User: Which surface of this Streptomyces serine protease does the minibinder cover?

Target: MLAAAALLTCAAPAHAAPRPTGPDNWLYLTVGPGETPSVTAQGTLLLCDPPQGHRRAADACAELEAADGRIAGIPPKDVFCTMVHAPVTVQARGVWRGRPVAYTETFPNACVMAARTGSVFTADEP

Starting binder: HEYKIIVKDDEDEDIKEVVKDVKEILEEDPDYVYAVIIKIKSPNNFSFPLKDAEDIFDKIDEGYTVAPYGPYEVNGKYYRVFLFREKEQ

Folding the sequences together gives this model.
Amino acid sequence: MLAAAALLTCAAPAHAAPRPTGPDNWLYLTVGPGETPSVTAQGTLLLCDPPQGHRRAADACAELEAADGRIAGIPPKDVFCTMVHAPVTVQARGVWRGRPVAYTETFPNACVMAARTGSVFTADEP
Amino acid sequence: HEYKIIVKDDEDEDIKEVVKDVKEILEEDPDYVYAVIIKIKSPNNFSFPLKDAEDIFDKIDEGYTVAPYGPYEVNGKYYRVFLFREKEQ
């Protein structure tokens, strides 16, 4: 009576940890004052698929997706920024669809940073 | 098989529970040869110091495939684990 091959598919892991294979979409992001990356910076891990870990994760992941993971390719926003000189340096390190990402840029102030990079570097804002 | 677990706070008793789980993962899957355990700010805010991220970047630069895992919660503390395997066997 039991000619079914269903017994050959017993593979439900009872307590299995996930086994990730292949590249993820994630970036470790820092923002710090000044014209060089800070060695004492506090950074934030942004995951995509699904968006997590970042206060604006959904928006940041969407912006990165549209730019194929290239932060420099995010379209600048048309906003007015004051000419305050308060430089900030940002850094992103991680992987996007198997491609290593390494991005560093200094902006004259946080307003220009936000206009140029969208939501990506706003992880720790209240 | 051989593996290494890097822990960023050796004085943290709660991190030892995470180390125990990570050891079990590494024992079950010989493709993973390194793990880095990092304390994060909250379950929805994966913030930690840059100096703690440097081991992750070093392994990426060496060609390891890295996968984030977790988060873990132990007594109100939160942790993220990164598992590393070589890109090609």
């Amino acid at each position: 009576m039991l000619a079914a091959a269903a017994l050959l598919t017993c593979a439900a892991p009872a307590h299995a940890a996930p086994r990730p294979t292949g590249p993820d979409n994630w970036l470790y992001l820092t923002v710090g004052p000044g014209e060089t990356p800070s060695v004492t910076a506090q950074g934030t891990l942004l995951l995509c698929d699904p968006p997590q870990g970042h206060r604006r994760a959904a928006d940041a992941c969407a912006e990165l997706e549209a730019a194929d993971g290239r932060i420099a390719g995010i379209p600048p926003k048309d906003v007015f920024c004051t000419m305050v000189h308060a430089p900030v340096t940002v850094q992103a390190r991680g992987v996007w669809r198997g491609r290593p990402v390494a991005y560093t840029e200094t902006f004259p102030n946080a307003c220009v940073m936000a206009a140029r990079t969208g939501s990506v570097f706003t992880a720790d804002e209240p | 098989h051989e593996y290494k677990i890097i822990v960023k706070d050796d004085e943290d008793e709660d991190i030892k529970e995470v180390v125990k789980d990570v050891k079990e993962i590494l024992e079950e899957d010989p493709d993973y040869v390194y793990a880095v355990i990092i304390k994060i700010k909250s379950p929805n805010n994966f913030s930690f110091p840059l100096k703690d991220a440097e081991d992750i970047f070093d392994k990426i630069d060496e060609g390891y495939t890295v996968a984030p895992y977790g988060p873990y919660e132990v007594n109100g503390k939160y942790y993220r684990v990164f598992l590393f395997r070589e890109k090609e066997q």

Model: It covers a sheet face bearing target Trp26, Tyr28, Leu45 and Arg93, plus the loop around target Pro20. Binder residues 46 to 50 pair with the sheet's edge through backbone hydrogen bonds, while the binder's second helix lies across the face. All structures and binding outcomes here are predicted, not measured.

User: Characterise the binding outcome of mutating binder Ser47 to Lys and Leu50 to Lys.

Model: Predicted binding improves. Lys47 keeps serine's hydrogen bond to target Thr44 and turns the one to target Asp124 into a salt bridge. Lys50 rests on target Tyr28 as leucine does, but adds a hydrogen bond to target Gln91. Either could explain the gain, and both carry forward.

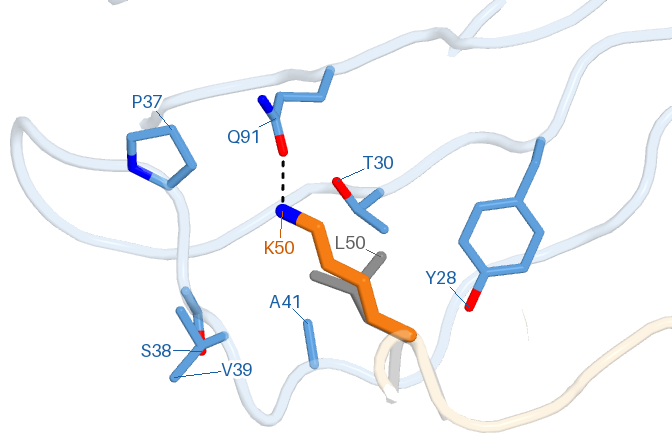
Leu50 to Lys near target Tyr28 and Gln91, with the old side chain gray, the new one orange and target residues blue. In every panel, a dashed line is a polar contact in that particular model; the text counts only contacts that most of the models share.

User: Would Asp29 to Asn and Ala67 to Leu tighten or loosen the grip?

Model: Tighten it greatly, the predictions say. Ala67 meets only target Gly22, whereas Leu67 spans Pro20 to Gly22, plausibly burying more of that loop. Residue 29 moves from target Arg19 to Pro20, and binder Asp31 takes over its salt bridge to the arginine. Both mutations join the best design so far.

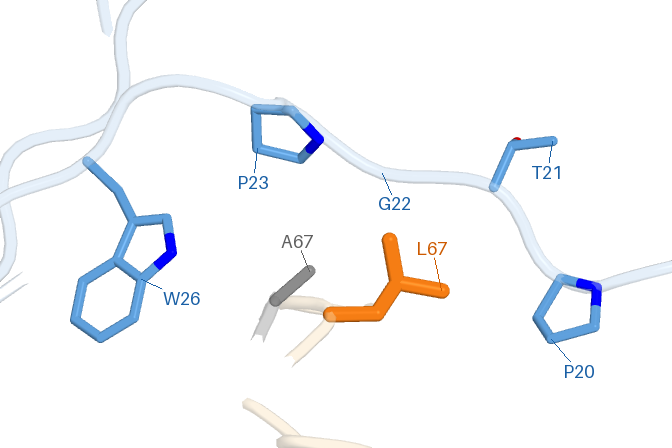
Ala67 to Leu beside target Pro20, Thr21 and Gly22.

User: Does Asn45 to Asp with Lys47 to Ser impair binding?

Model: Yes, modelled binding is impaired, so neither is kept. Ser47 loses the salt bridge to target Asp124. Residue 45 has little contact to lose, though neighbouring binder Phe46 gives up its backbone bond to target Gly53.

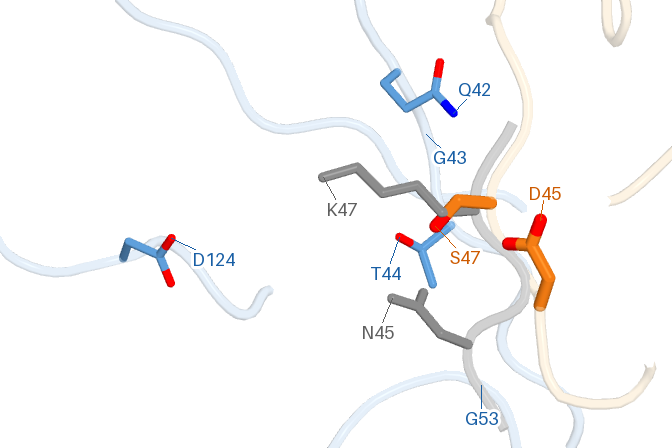
Asn45 to Asp and Lys47 to Ser near target Gly53 and Asp124.

User: How does binding fare with Val66 to Lys and Tyr69 to Arg?

Model: It is predicted to fall far below the best design so far. Val66 sits against target Trp26 and Tyr69 against target Pro20, and both contacts vanish. Charged side chains probably suit these nonpolar rings poorly.

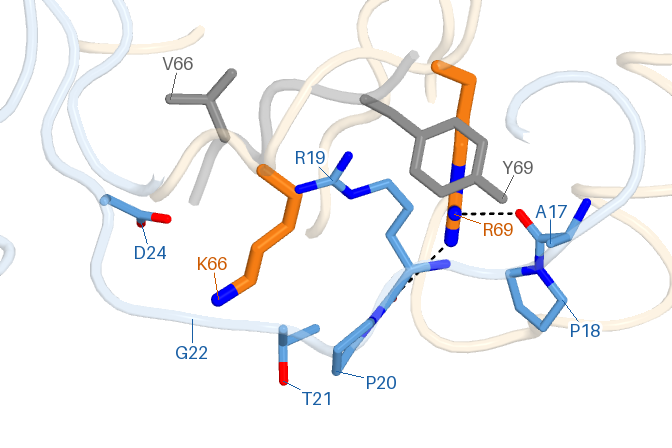
Val66 to Lys and Tyr69 to Arg near target Pro20 and Asp24.

User: Would Ala53 to Gly and Leu67 to His strengthen or weaken the hold?

Model: Weaken it, by prediction. Gly53 lacks the methyl group that touches target Tyr28, and may also destabilise its helix. The more polar His67 leaves target Pro20, Thr21 and Gly22 for Asp24. Both are dropped.

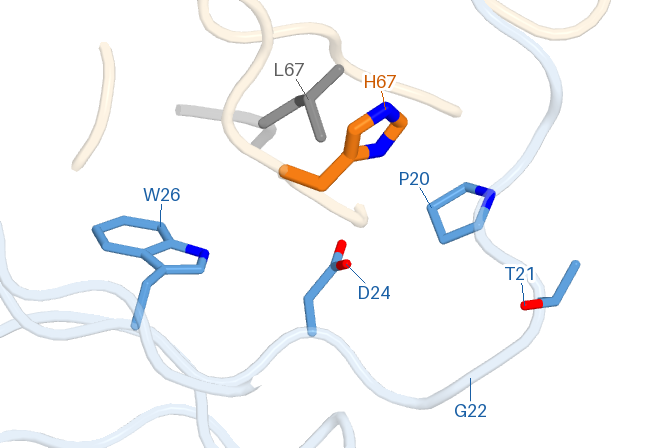
Leu67 to His near target Pro20, Gly22 and Asp24.

User: Does binding suffer with Asn29 to Asp and Lys50 to Gln?

Model: Yes, it is expected to, and the pair is discarded. Gln50 keeps the backbone pairing but loses lysine's hydrogen bonds to target Ser38 and Gln91 and its contact with target Thr30, perhaps through shorter reach. Asp29 only grazes target Pro20, where asparagine rests steadily.

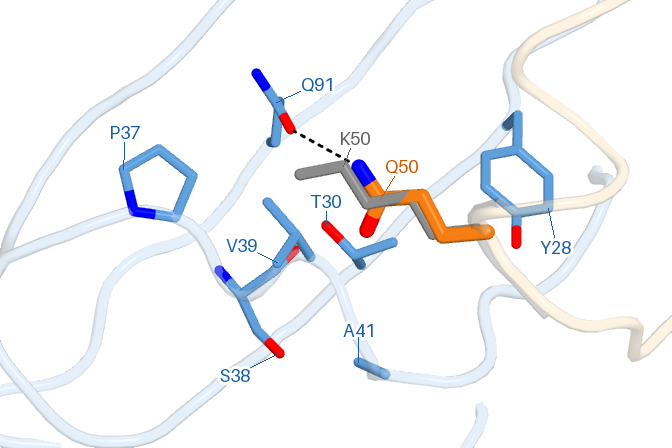
Lys50 to Gln among target Tyr28, Thr30, Ser38 and Gln91.

User: Characterise the effect of Ala53 to Ser and Phe57 to Glu.

Model: Computed binding is impaired, so neither stays. Ser53 still touches target Tyr28. Glu57 gains a salt bridge to target Arg93 but loses phenylalanine's contact with that tyrosine, and binder Lys50 lets go of target Ser38 and Gln91. The new charge pair apparently cannot cover these losses.

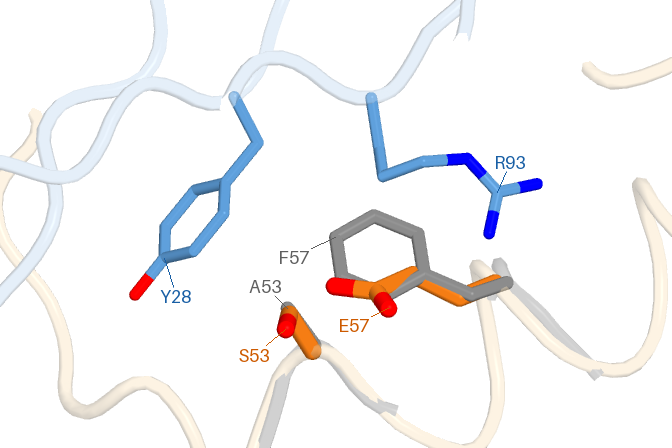
Ala53 to Ser and Phe57 to Glu beside target Tyr28 and Arg93.

User: Would Phe48 to Leu and Val66 to Ala tighten or loosen the grip?

Model: Loosen it, in the model, and both are set aside. Leu48 still meets target Tyr28, and Ala66 target Trp26. However, backbone bonds from binder Phe46 to target Gly53 and binder Pro49 to target Tyr28 disappear, suggesting a less well seated strand.

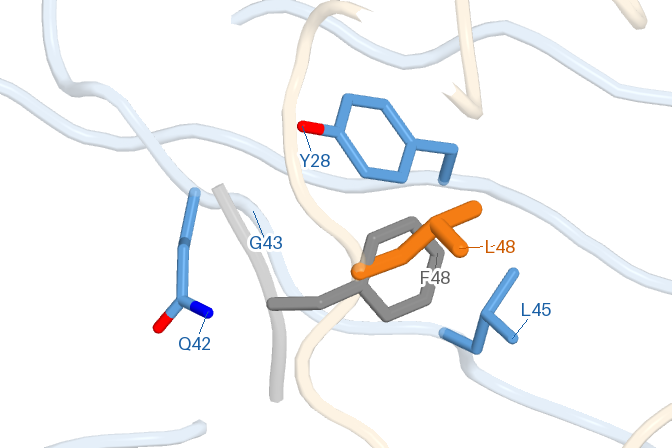
Phe48 to Leu near target Tyr28, Gly43 and Leu45.

User: Does Ala53 to Met with Arg80 to Tyr impair binding?

Model: No, predicted binding is about the same. Met53 reaches target Trp26 as well as Tyr28, and Tyr80 lies against target Leu45 and Leu47, which arginine only brushes. The contacts don't explain why this brings no gain, and the best design so far stands.

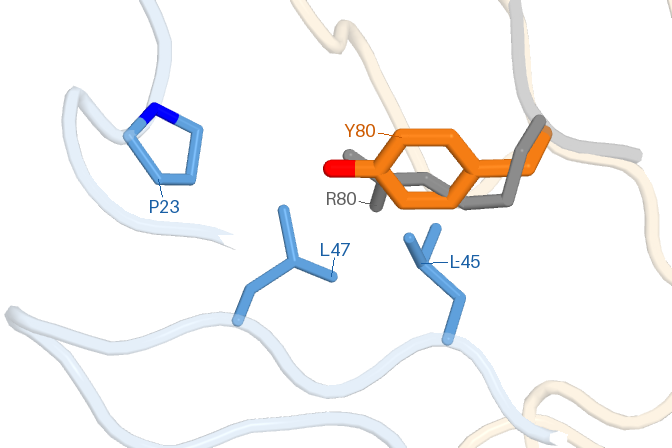
Arg80 to Tyr near target Pro23, Leu45 and Leu47.

User: What is the outcome of Lys47 to Ser and Leu67 to Phe?

Model: Much weaker predicted binding, so the step is dropped. Ser47 hydrogen-bonds to target Thr44 but forfeits the Asp124 salt bridge. Phe67 covers the same target loop residues as leucine, so the contacts don't fully explain the size of the fall.

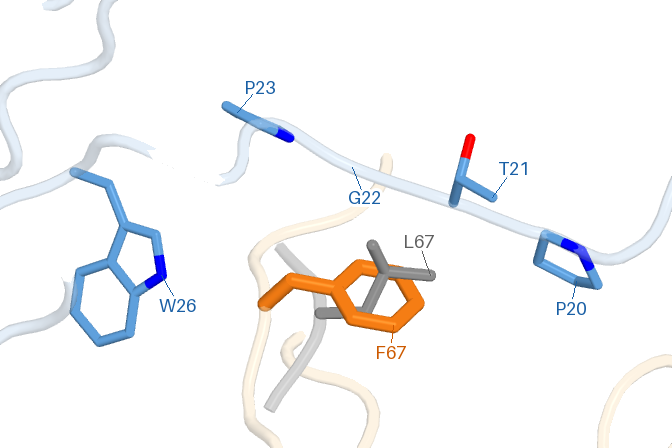
Leu67 to Phe beside target Pro20, Thr21 and Gly22.

User: Would Phe46 to Ser and Lys47 to Ser make binding tighter or looser?

Model: Looser, as computed, and neither carries forward. Ser46 retains the backbone bonds but loses the ring's packing against target Leu45, Leu47 and Gln52. Ser47 again cannot pair charges with target Asp124. Either loss could matter.

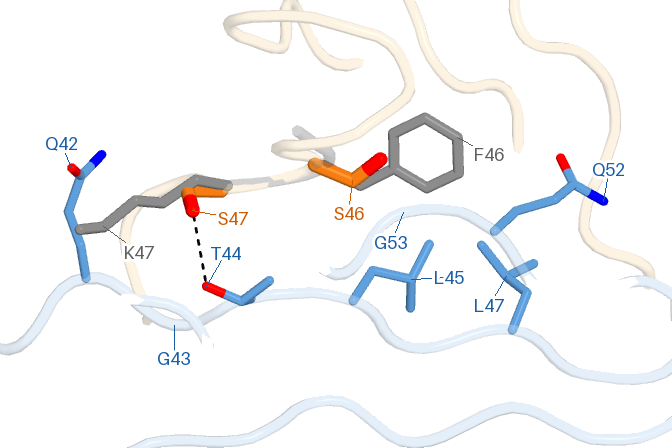
Phe46 to Ser and Lys47 to Ser near target Thr44, Leu45, Leu47 and Gln52.

User: Do Tyr32 to Ala and Lys47 to Ile impair binding?

Model: Yes, severely in the prediction, so both are rejected. Ala32 no longer reaches target Pro20, and binder Leu67 loses that proline too. Ile47 preserves contact with target Gln42 but offers no charge to target Asp124.

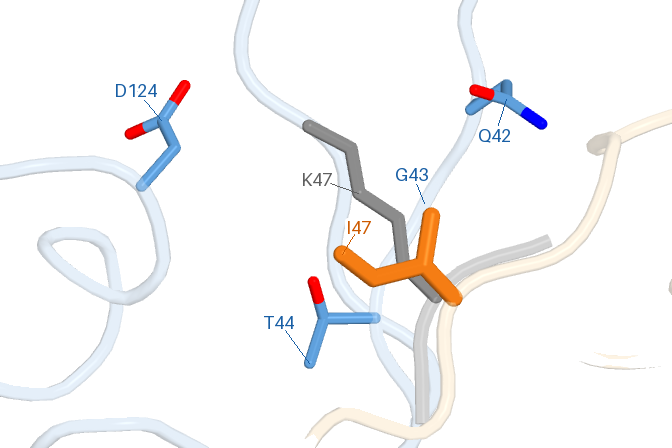
Lys47 to Ile near target Gln42 and Asp124.

User: Characterise binding after Ile25 to Tyr and Phe82 to Leu.

Model: It is modelled as far weaker, and neither is retained. The smaller Leu82 loses target Trp26 and scarcely reaches Leu45. Tyr25 keeps little of isoleucine's contact with target Pro20, which binder Asn29 and Tyr32 also release, so its bulk may disturb the fit around that loop.

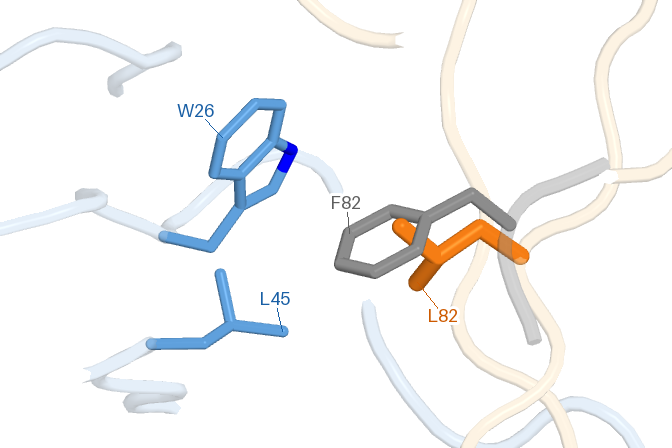
Phe82 to Leu beside target Trp26 and Leu45.

User: Would Asn45 to Ser and Lys47 to Ser tighten or loosen the hold?

Model: The expected hold is looser, so the best design so far remains. Ser45 loses a faint touch on target Gly53, while Ser47 trades target Gln42 and Asp124 for a hydrogen bond to Thr44. The missing salt bridge is a plausible cause, though it is not isolated.

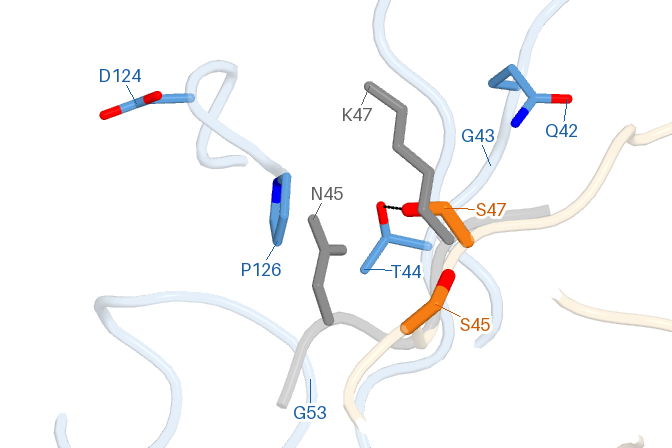
Asn45 to Ser and Lys47 to Ser near target Thr44, Gly53 and Asp124.

User: Is binding impaired by Tyr32 to Ile and Lys47 to Ser?

Model: Yes, by prediction, and the pair is dropped. Ile32 maintains contact with target Pro20, but binder Leu67 comes away from that loop, and Ser47 lacks the bridge to target Asp124.

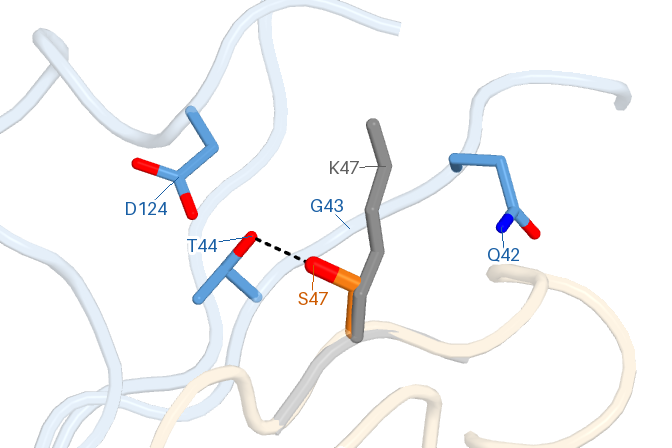
Lys47 to Ser near target Gln42, Thr44 and Asp124.

User: Describe the outcome of Val66 to Asp and Phe82 to Leu.

Model: Computed binding is greatly impaired, so neither stays. Both positions lose target Trp26, and the binder shifts on the target. Asp66 also brings a negative charge close to target Asp24, probably adding repulsion.

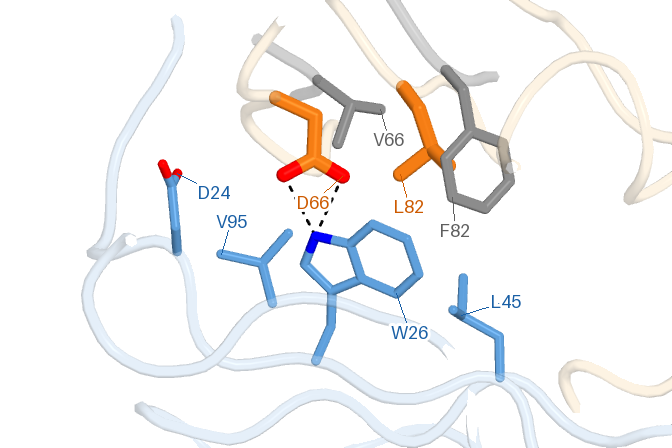
Val66 to Asp and Phe82 to Leu near target Asp24, Trp26 and Leu45.

User: Would Lys47 to Ala and Phe48 to Trp strengthen or weaken the grip?

Model: Weaken it sharply, in the model, and both are discarded. Ala47 loses the bridge to target Asp124. Trp48 keeps target Tyr28 and adds Leu45, but binder Pro49 and Lys50 lose backbone bonds to target Tyr28 and Ala41 respectively. The larger ring may strain the strand pairing.

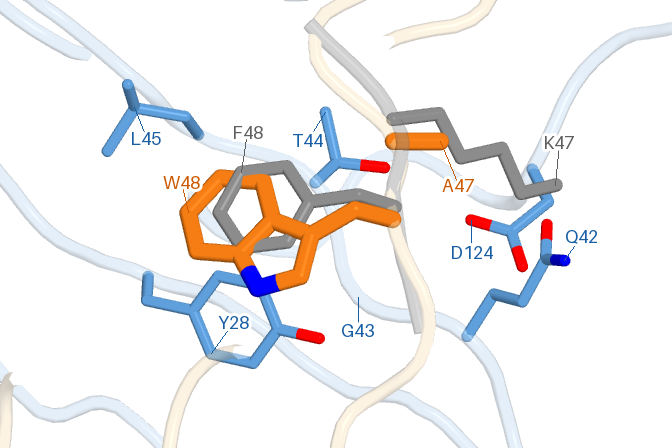
Lys47 to Ala and Phe48 to Trp near target Tyr28, Leu45 and Asp124.

User: Does Lys47 to Ser with Ile56 to Leu impair binding?

Model: Yes, predicted binding falls steeply, and neither is kept. Leu56 settles on target Trp26, which isoleucine only skims, but binder Phe82 loses that ring and Ser47 lacks the bridge to target Asp124. Why the fall is so large is unclear from the contacts.

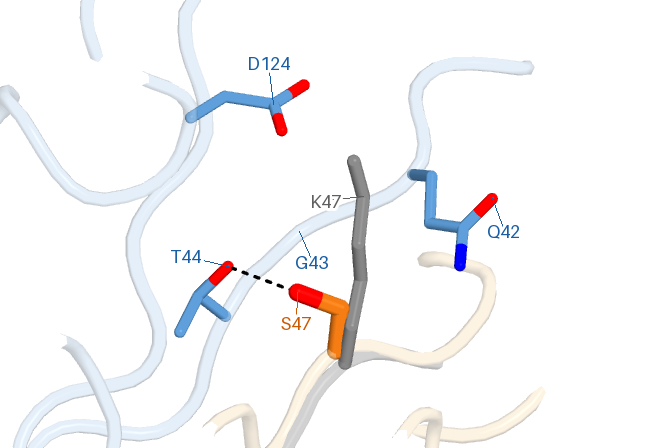
Lys47 to Ser beside target Gln42, Thr44 and Asp124.

User: Which design is best overall?

Model: The one from the second step, with Asn29, Lys47, Lys50 and Leu67. It is predicted to bind far better than the start, with a confidently modelled interface.

Final binder: HEYKIIVKDDEDEDIKEVVKDVKEILEENPDYVYAVIIKIKSPNNFKFPKKDAEDIFDKIDEGYTVLPYGPYEVNGKYYRVFLFREKEQ

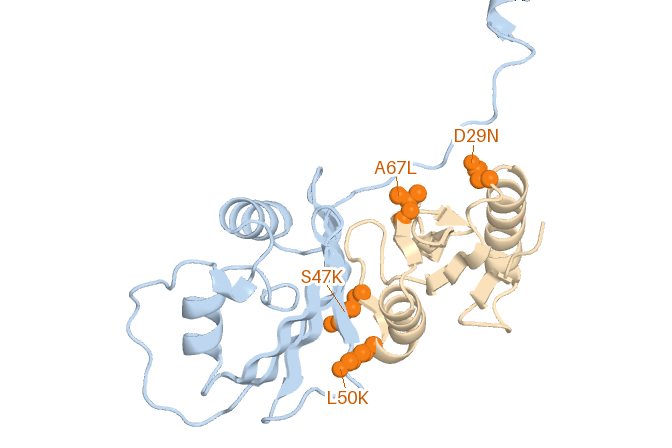
The final complex, with the target pale blue, the binder pale orange and side chains that differ from the start as orange spheres.

User: What does this target want from a binder?

Model: The mutations come in pairs, so individual roles are inferred. Along the sheet's edge, the predictions favor intact backbone pairing, with phenylalanines at binder positions 46 and 48. They favor a positive charge at 47 facing target Asp124, since every step removing it fares worse, and lysine at 50, lying on target Tyr28 while reaching Ser38 and Gln91.

Elsewhere they mostly favor nonpolar cover: binder Val66 and Phe82 on target Trp26, binder Phe57 on target Tyr28, and binder Ile25, Tyr32, Leu67 and Tyr69, alongside neutral Asn29, around target Pro20. They argue against charges at binder positions 57, 66 and 69, and against shrinking the aromatic side chains. Extra bulk is no sure gain either, as designs with larger residues at 25 or 48, or a ring at 67, all fare worse.